# Minibinder variants against an HTH asnC-type domain-containing protein

The starting design is a 74-residue minibinder that lays one strand alongside a strand of its target, an HTH asnC-type domain-containing protein from Pseudomonadota. All structures and binding effects here come from computation rather than experiment.

Target: MKRDEIELDEADRRLLGAVQKDASVSQAELADLAAVSPSQVSRRLARLKEFGVLRGIVGVLEPKLAGLTCSAIIRVRLRDHAAANVRAFRDLVERMDEVTLCVMTTGETDYLIKVVARDLPHFQEIVQSKLLRCAAIAHMESSIILEHLKDTTALPLGDT

Starting design: GYVTANFRFPKSLSEEDQKIVVNVMQALLDAYRDGEDIDAVFEEALKKYSEEVAEILREDVGEFAEQVKETQNQ

Predicted complex (target, then binder):
């Protein structure tokens, strides 16, 4: 499978580096940081968005202050990997707003998901009403997150 | 990077006993947040209920309480 390649030049990396940390930085400041004109800032960001390396701009919330005081990591193993079981699990997770991350991993665990809830009783309700009702799941092992030591979306681009 | 404690919820418990277990676990999380004595909170919870319920708490919450306490002491 062939796809178009994009090479990020130094200006692109500086723009992405700044934007991924704080998207409210002014166009004038971005132009200075990347050593390009303001019109080039706009053109470059548009190209980076169109290509898809800049997937979007979002607000980042503090869960506890938003009333979501419980986070958990759940390791999931399916009964088997038949297409129907995989589809059933993936469809369930897609419908669950409480799931903020779902990844398929190598090793003994099939999936790792992160769940946010108001508190531990609410987490229990989510597990019982949604996950435990999923016949595709053979085993779940839950861990309550006590502290987030590092939780960032920033990628290492080798710039500022 | 996360610091976690294992959560295991036995399917055989009645709905009432499940609520007790979850509420005690929540009290331990609150104690962790507030820097309070985890052992004291857990012992008080054990004294609050019948011996039958206290045994459920020791079995189902004891490891959780120990992990929370060990994390608090770091």
């Amino acid at each position: 499978m062939k796809r178009d390649e994009i090479e990020l030049d130094e200006a692109d990396r500086r723009l992405l580096g700044a934007v991924q940390k704080d998207a409210s930085v002014s166009q004038a400041e971005l132009a200075d940081l990347a050593a390009v004109s303001p019109s080039q800032v706009s053109r470059r960001l548009a190209r980076l968005k169109e290509f898809g390396v800049l997937r979007g701009i979002v607000g980042v919330l503090e869960p506890k202050l938003a009333g979501l005081t419980c986070s958990a990591i759940i390791r999931v193993r399916l009964r088997d990997h038949a297409a129907a079981n995989v589809r059933a699990f993936r469809d369930l997770v897609e419908r669950m707003d409480e799931v903020t991350l779902c990844v398929m991993t190598t090793g003994e665990t099939d999936y790792l998901i992160k769940v946010v809830a108001r508190d531990l009783p609410h987490f229990q309700e989510i597990v019982q009403s949604k996950l435990l009702r999923c016949a595709a799941i053979a085993h779940m092992e839950s861990s309550i997150i006590l502290e987030h030591l590092k939780d960032t979306t920033a990628l290492p681009l080798g710039d500022t | 990077g996360y610091v976690t404690a294992n959560f295991r919820f036995p399917k055989s418990l009645s709905e009432e006993d499940q609520k007790i277990v979850v509420n005690v676990m929540q009290a331990l999380l609150d104690a962790y947040r507030d820097g309070e004595d985890i052992d004291a909170v857990f012992e008080e919870a054990l004294k609050k209920y019948s011996e039958e319920v206290a045994e459920i708490l020791r079995e189902d919450v004891g490891e959780f309480a120990e992990q929370v306490k060990e994390t608090q002491n770091q």

Binder G1, V3, A5 and F7 form backbone hydrogen bonds along the target stretch from S142 to K150. The binder's first helix covers target L120 and its surroundings, while its third helix rests on target I144 and L146. Edits always name binder residues. Each mutant is made from the working design, the best so far, and compared with it.

## Mutant 1: A5N/V22F

Binder A5 pairs with the backbone of target I144 and touches L146, while V22 sits against target L120, P121 and Q124. The mutant ranks lower and is dropped. It has no reliable modelled placement. Either larger side chain may crowd the interface.

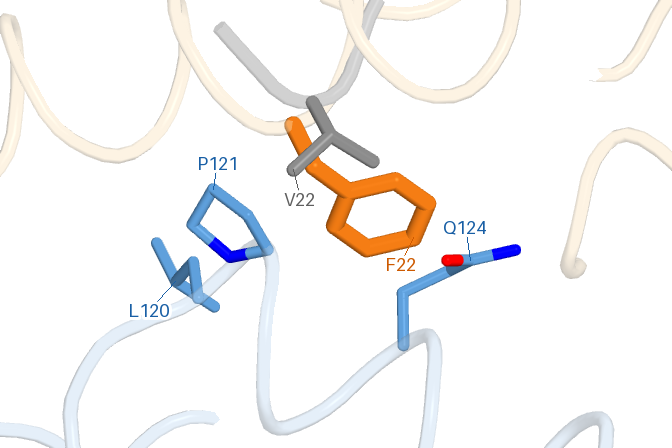
V22F beside target L120, P121 and Q124, with the old side chain gray, the new one orange and target residues blue. Each close-up shows one of several predicted models, with close polar atoms joined by dashes; only those that persist from model to model count as bonds in the text.

## Mutant 2: F7W/V22W

Binder F7 nestles among target L120, F123, S142 and I144, and V22 also touches that leucine. Two tryptophans here are predicted to be harmful, so the starting design stays. The binding geometry is uncertain, though the double rings may be too bulky at one or both sites.

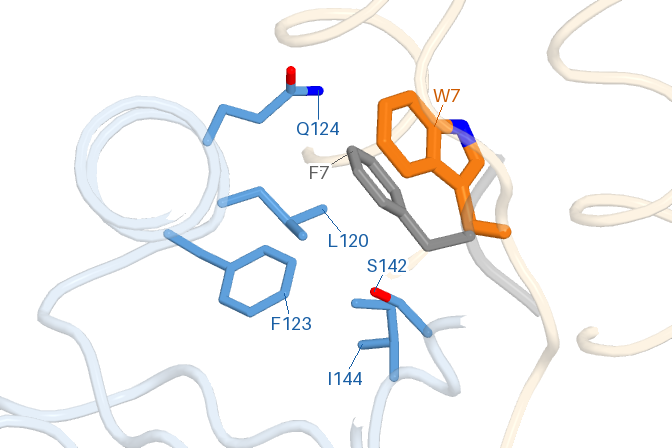
F7W among target L120, F123, Q124, S142 and I144.

## Mutant 3: L29E

On the first helix, binder L29 lies against target L120 and I144. Glutamate makes a poorer predicted binder and is not kept. No dependable complex emerges, but the likely cost is burying a charge between two hydrophobic side chains.

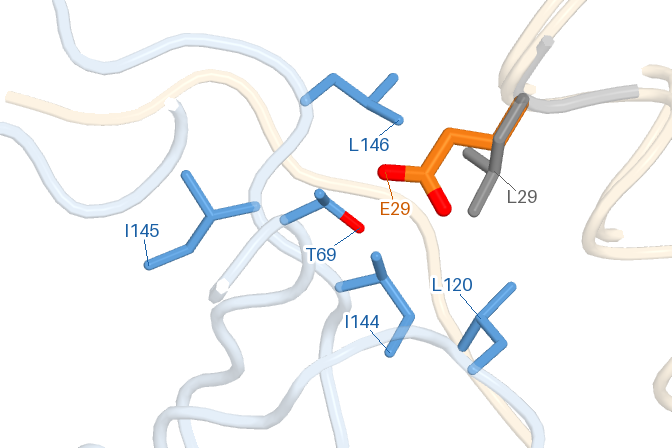
L29E near target L120, I144 and L146.

## Mutant 4: G1Y/F64Y

Binder G1 bonds to the backbone of target L149 and K150, and F64 touches target I144. The pair is predicted to be harmless but no help, leaving the working design unchanged. Both tyrosines preserve these contacts, and Y1 adds packing against target L149. Gains and losses elsewhere may offset each other.

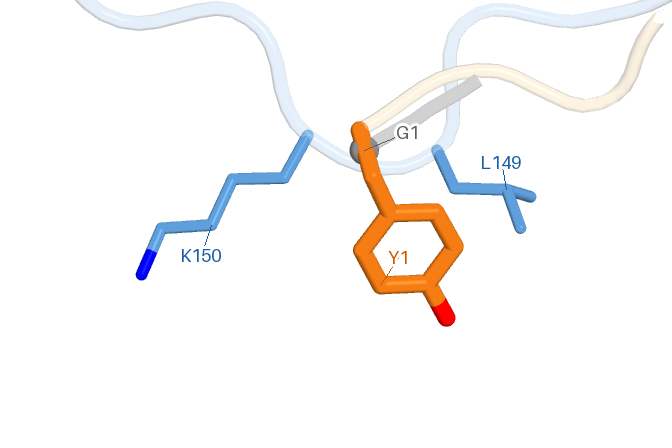
G1Y beside target L149 and K150.

## Mutant 5: G1S/F7L

These edits replace binder G1, paired with target L149 and K150, and the F7 ring, seated among target L120, F123, S142 and I144. The mutant ranks about level and is not adopted. L7 loses target L120 but retains the rest, and the backbone bonds survive. Leucine seems to fill enough of this hydrophobic site.

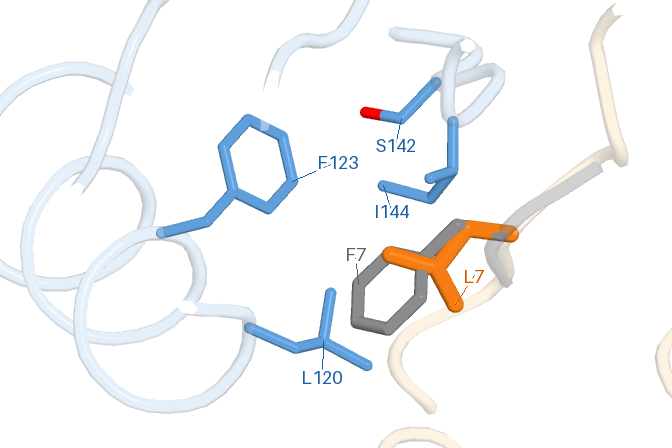
F7L among target L120, F123, S142 and I144.

## Mutant 6: K11Q/M25Y

Binder K11, in a loop, has no lasting contact with the target, while M25 leans on target L120. This mutant ranks higher and becomes the working design. Q11 reaches target L132, whereas Y25 only grazes L120. Binder R33 gains a hydrogen bond to the backbone of target T69, and binder Q18 loses its bond to target Q128. The new loop contact may help, but the two edits cannot be separated.

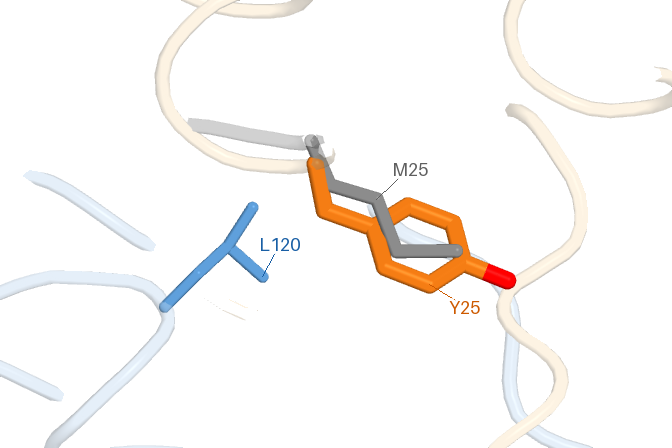
M25Y beside target L120.

## Mutant 7: Y2V/N6T

On the binder strand, Y2 covers target I73, I145 and H148, and N6 hydrogen-bonds to target S143. The result is a better predicted binder, and both edits carry forward. V2 gives up target I73, and T6 only brushes S142 and S143. Elsewhere, binder F9 reaches target V127 and binder Q18 regains target Q128. Valine and threonine both favor strand conformations, which may steady the pairing.

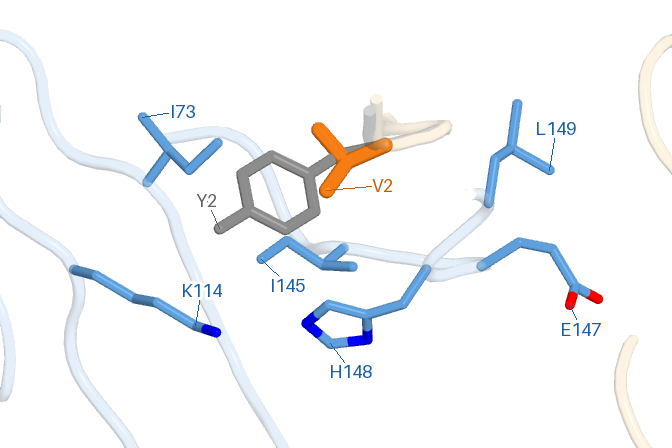
Y2V near target I73, I145 and H148.

## Mutant 8: N23R/Y25N

Binder N23 and Y25 make only glancing contact with target P121 and L120, respectively. The mutant ranks far lower and is discarded. R23 finds no stable partner, and N25 still skims target L120. The contacts do not explain so large a fall.

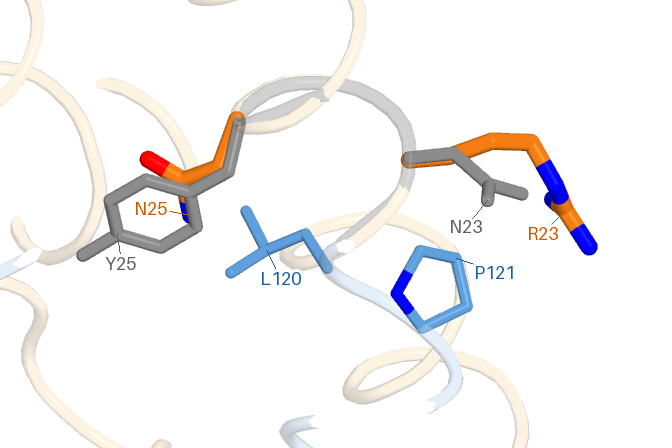
Y25N and N23R near target L120 and P121.

## Mutant 9: Q26M/F64W

Binder Q26 rests on target L120 and hydrogen-bonds to its backbone, while binder F64 meets target I144. Together the edits are predicted to be very harmful, and neither is kept. The mutant cannot be placed with confidence. Methionine cannot replace the glutamine's hydrogen bond, and tryptophan may be too large, so either could be responsible.

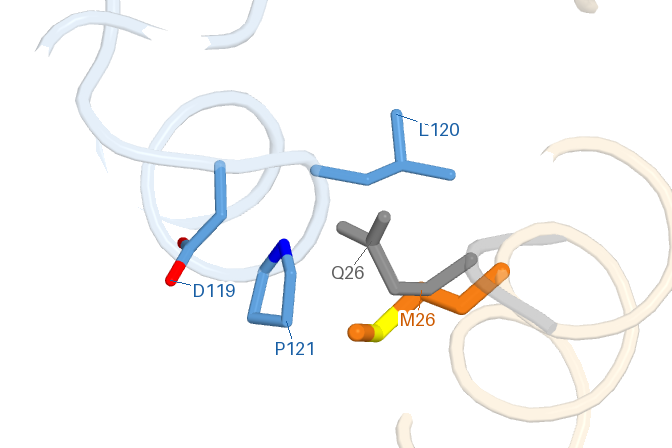
Q26M beside target D119, L120 and P121.

## Mutant 10: Q11E/Y25M

Binder Q11 touches target L132, and Y25, here returned to methionine, lies at the fringe of target L120. This is a much poorer predicted binder, so Q11 and Y25 stay. E11 still meets target L132, M25 settles against L120, and binder L29 gains target I144. Packing therefore does not account for the loss. A charge beside the leucine, or removal of the tyrosine ring, may be costly.

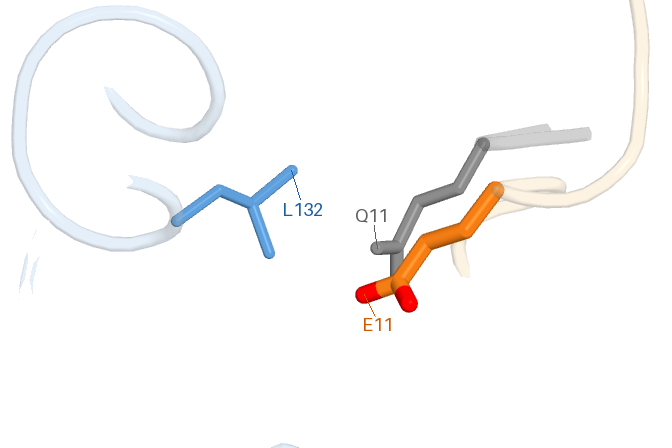
Q11E beside target L132.

## Mutant 11: A5L/T6A

Binder A5 pairs with target I144 and tucks against L146, while T6 lightly meets target S142 and S143. The mutant ranks far below the working design and is set aside. L5 holds the backbone bond but loses target L146, as does binder V68, and binder V2 and V3 each shed a contact. Leucine may wedge the interface apart, and alanine at position 6 may weaken the strand.

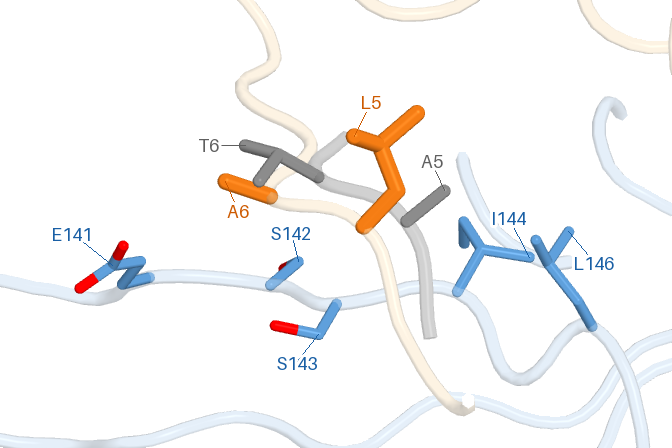
A5L and T6A along target S142, S143, I144 and L146.

## Mutant 12: G1S

Binder G1 holds target L149 and K150 through backbone hydrogen bonds. Serine alone is predicted to make no real difference, and glycine stays. The same bonds form, presumably because they need no particular side chain, which agrees with mutants 4 and 5.

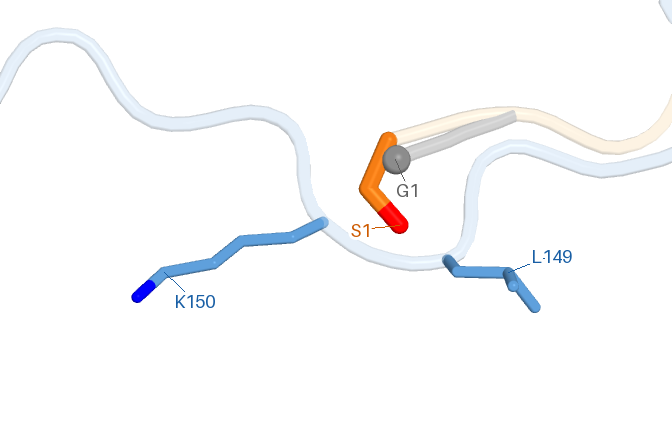
G1S beside target L149 and K150.

## Mutant 13: V3L/R33M

Binder V3 pairs with target L146 and E147 and lies against both, as well as L149. Binder R33 bonds to the backbone of target T69, close to the like charge of target K64. The combination ranks lower and is not retained. L3 keeps only the bond to target L146 and the packing with L149. M33 removes the charge repulsion but also the hydrogen bond. Losses at either position could explain the drop.

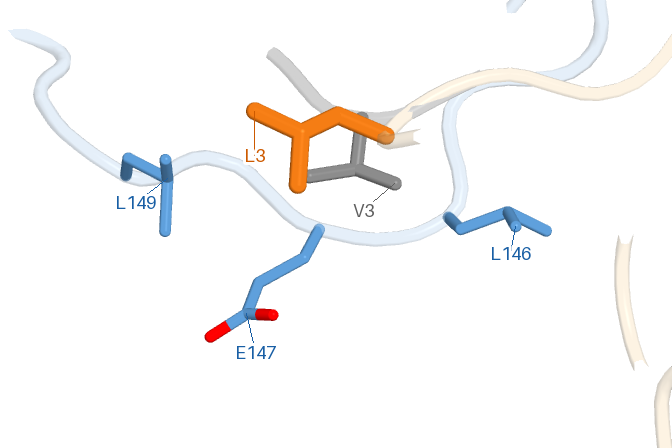
V3L beside target L146, E147 and L149.

## Mutant 14: V3M/F7T

Binder V3 contacts target L146, E147 and L149, and F7 fills the site lined by target L120, F123, S142 and I144. A far poorer predicted binder results, and the working design stands. M3 retains only its backbone bond to target L146. T7 adds a hydrogen bond to target S142 but, of the packing, keeps only I144. The strand probably loosens at both ends.

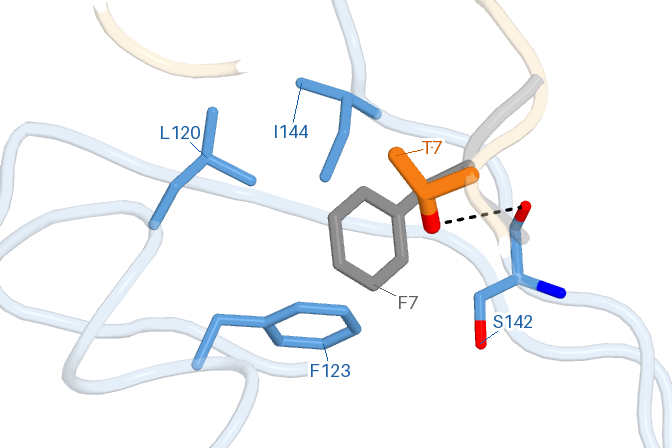
F7T among target L120, F123, S142 and I144.

## Mutant 15: Q18G/R33K

Binder Q18 hydrogen-bonds to target Q128, and R33 to the backbone of target T69. These edits are predicted to be harmful and are left out. K33 preserves its bond, whereas G18 loses target Q128 and scarcely reaches Q124. That loss and glycine's tendency to destabilize helices are plausible causes, although the lysine may contribute.

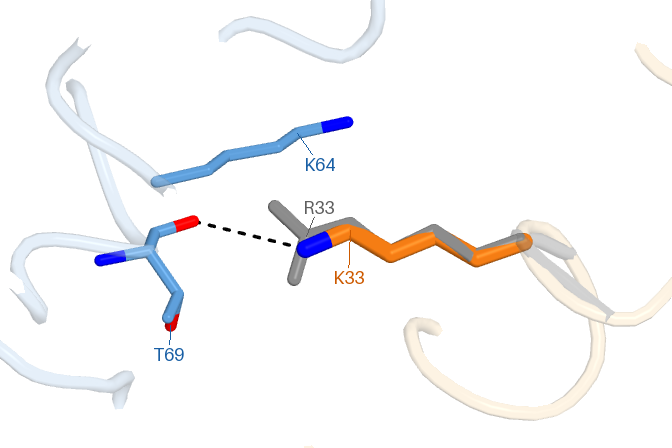
R33K near target K64 and T69.

## Mutant 16: F64V/T71K

On the third helix, binder F64 meets target I144 and T71 meets target L146. The mutant ranks much lower and goes no further. K71 still touches target L146, but V64 has no steady contact, and binder F7 loses packing with target F123 and S142. A large ring at position 64 may support the surrounding hydrophobic cluster, though its effect is not isolated.

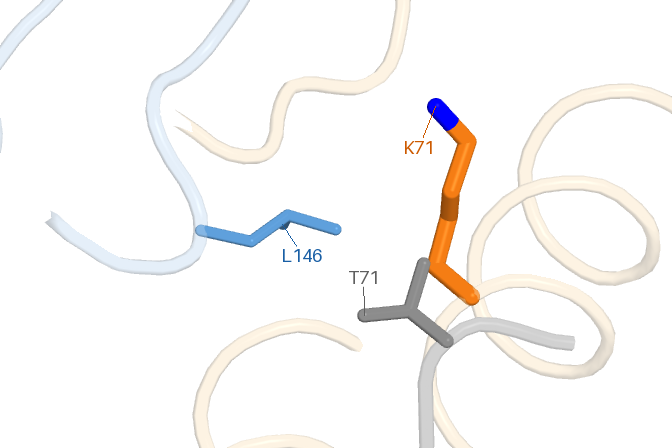
T71K beside target L146.

## Mutant 17: V3M/T4I

Binder V3 sits against target L146, E147 and L149, and T4 lies across target S143, I144 and I145. This poorer predicted binder is also passed over. Both new side chains keep their packing partners, but the backbone bonds from binder position 3 to target E147 and from binder G1 to target K150 disappear. As in mutants 13 and 14, a longer residue at position 3 seems to disturb strand pairing.

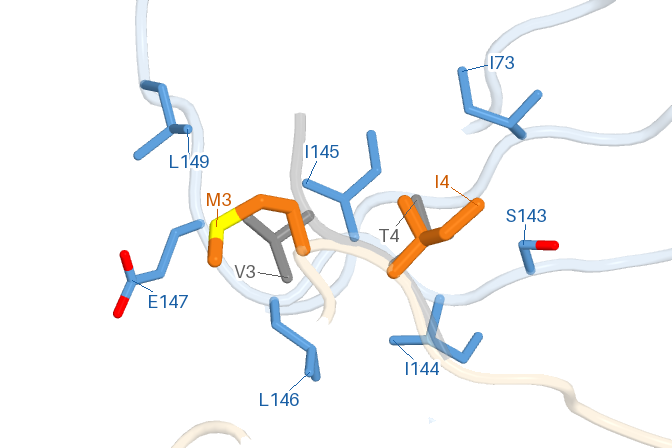
V3M and T4I along target S143 to E147 and L149.

## Mutant 18: F9V

In the working design, binder loop residue F9 touches target F123, V127 and S142. Valine is predicted to be helpful and is carried forward. V9 contacts target Q124 instead, as binder F7 now also does. Binder Q11 gains a hydrogen bond to target Q128, while binder V2 loses target H148. The smaller side chain may let the loop settle against the target helix.

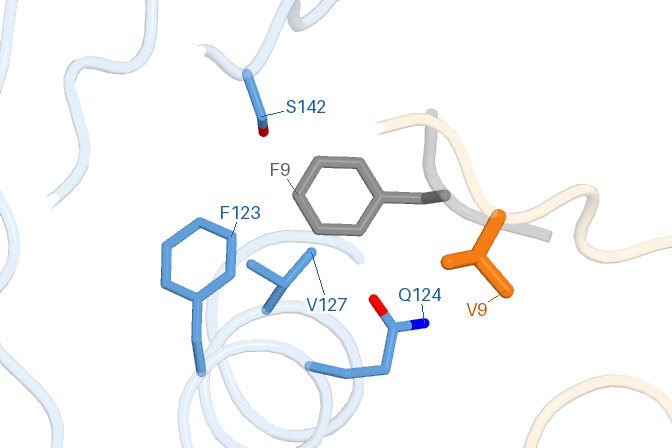
F9V near target F123, Q124, V127 and S142.

## The final design

Mutant 18 is the best overall, carrying Y2V/N6T/F9V/K11Q/M25Y relative to the start. It ranks far higher than the starting design, and its interface is predicted with confidence.

Final design: GVVTATFRVPQSLSEEDQKIVVNVYQALLDAYRDGEDIDAVFEEALKKYSEEVAEILREDVGEFAEQVKETQNQ

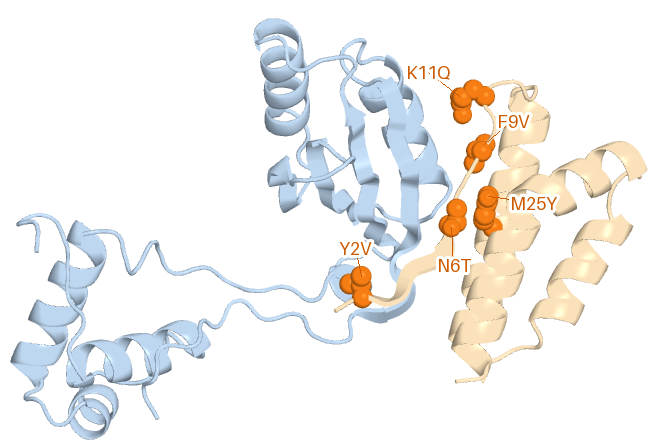
The final complex, with the target pale blue, the binder pale orange and side chains that differ from the start as orange spheres.

## What this target wants from a binder

The predictions favor a binder strand paired along target S142 to K150 through the backbone of binder positions 1, 3, 5 and 7. Position 1 accepts glycine, serine or tyrosine. The best strand has β-branched valine or threonine at positions 2, 3, 4 and 6, with a small alanine at 5. Position 7 suits phenylalanine or leucine against target F123 and I144. In the following loop, valine is preferred to phenylalanine at 9, and glutamine at 11 reaches target Q128 and L132.

The favored helices cover target L120, I144 and L146 with hydrophobic side chains: binder V22, L29, V68 and phenylalanine or tyrosine at 64. Around them, binder Q26, Y32 and R33 supply hydrogen bonds. Binder Y25 makes little contact, yet both mutants that replace it rank far lower.

The clearest thing to avoid is a negative charge at binder position 29. Paired edits also argue, less directly, against longer side chains at 3 and 5, aromatics at 22, tryptophan or small residues at 7 and 64, glutamate at 11, and removing the glutamines at 18 and 26.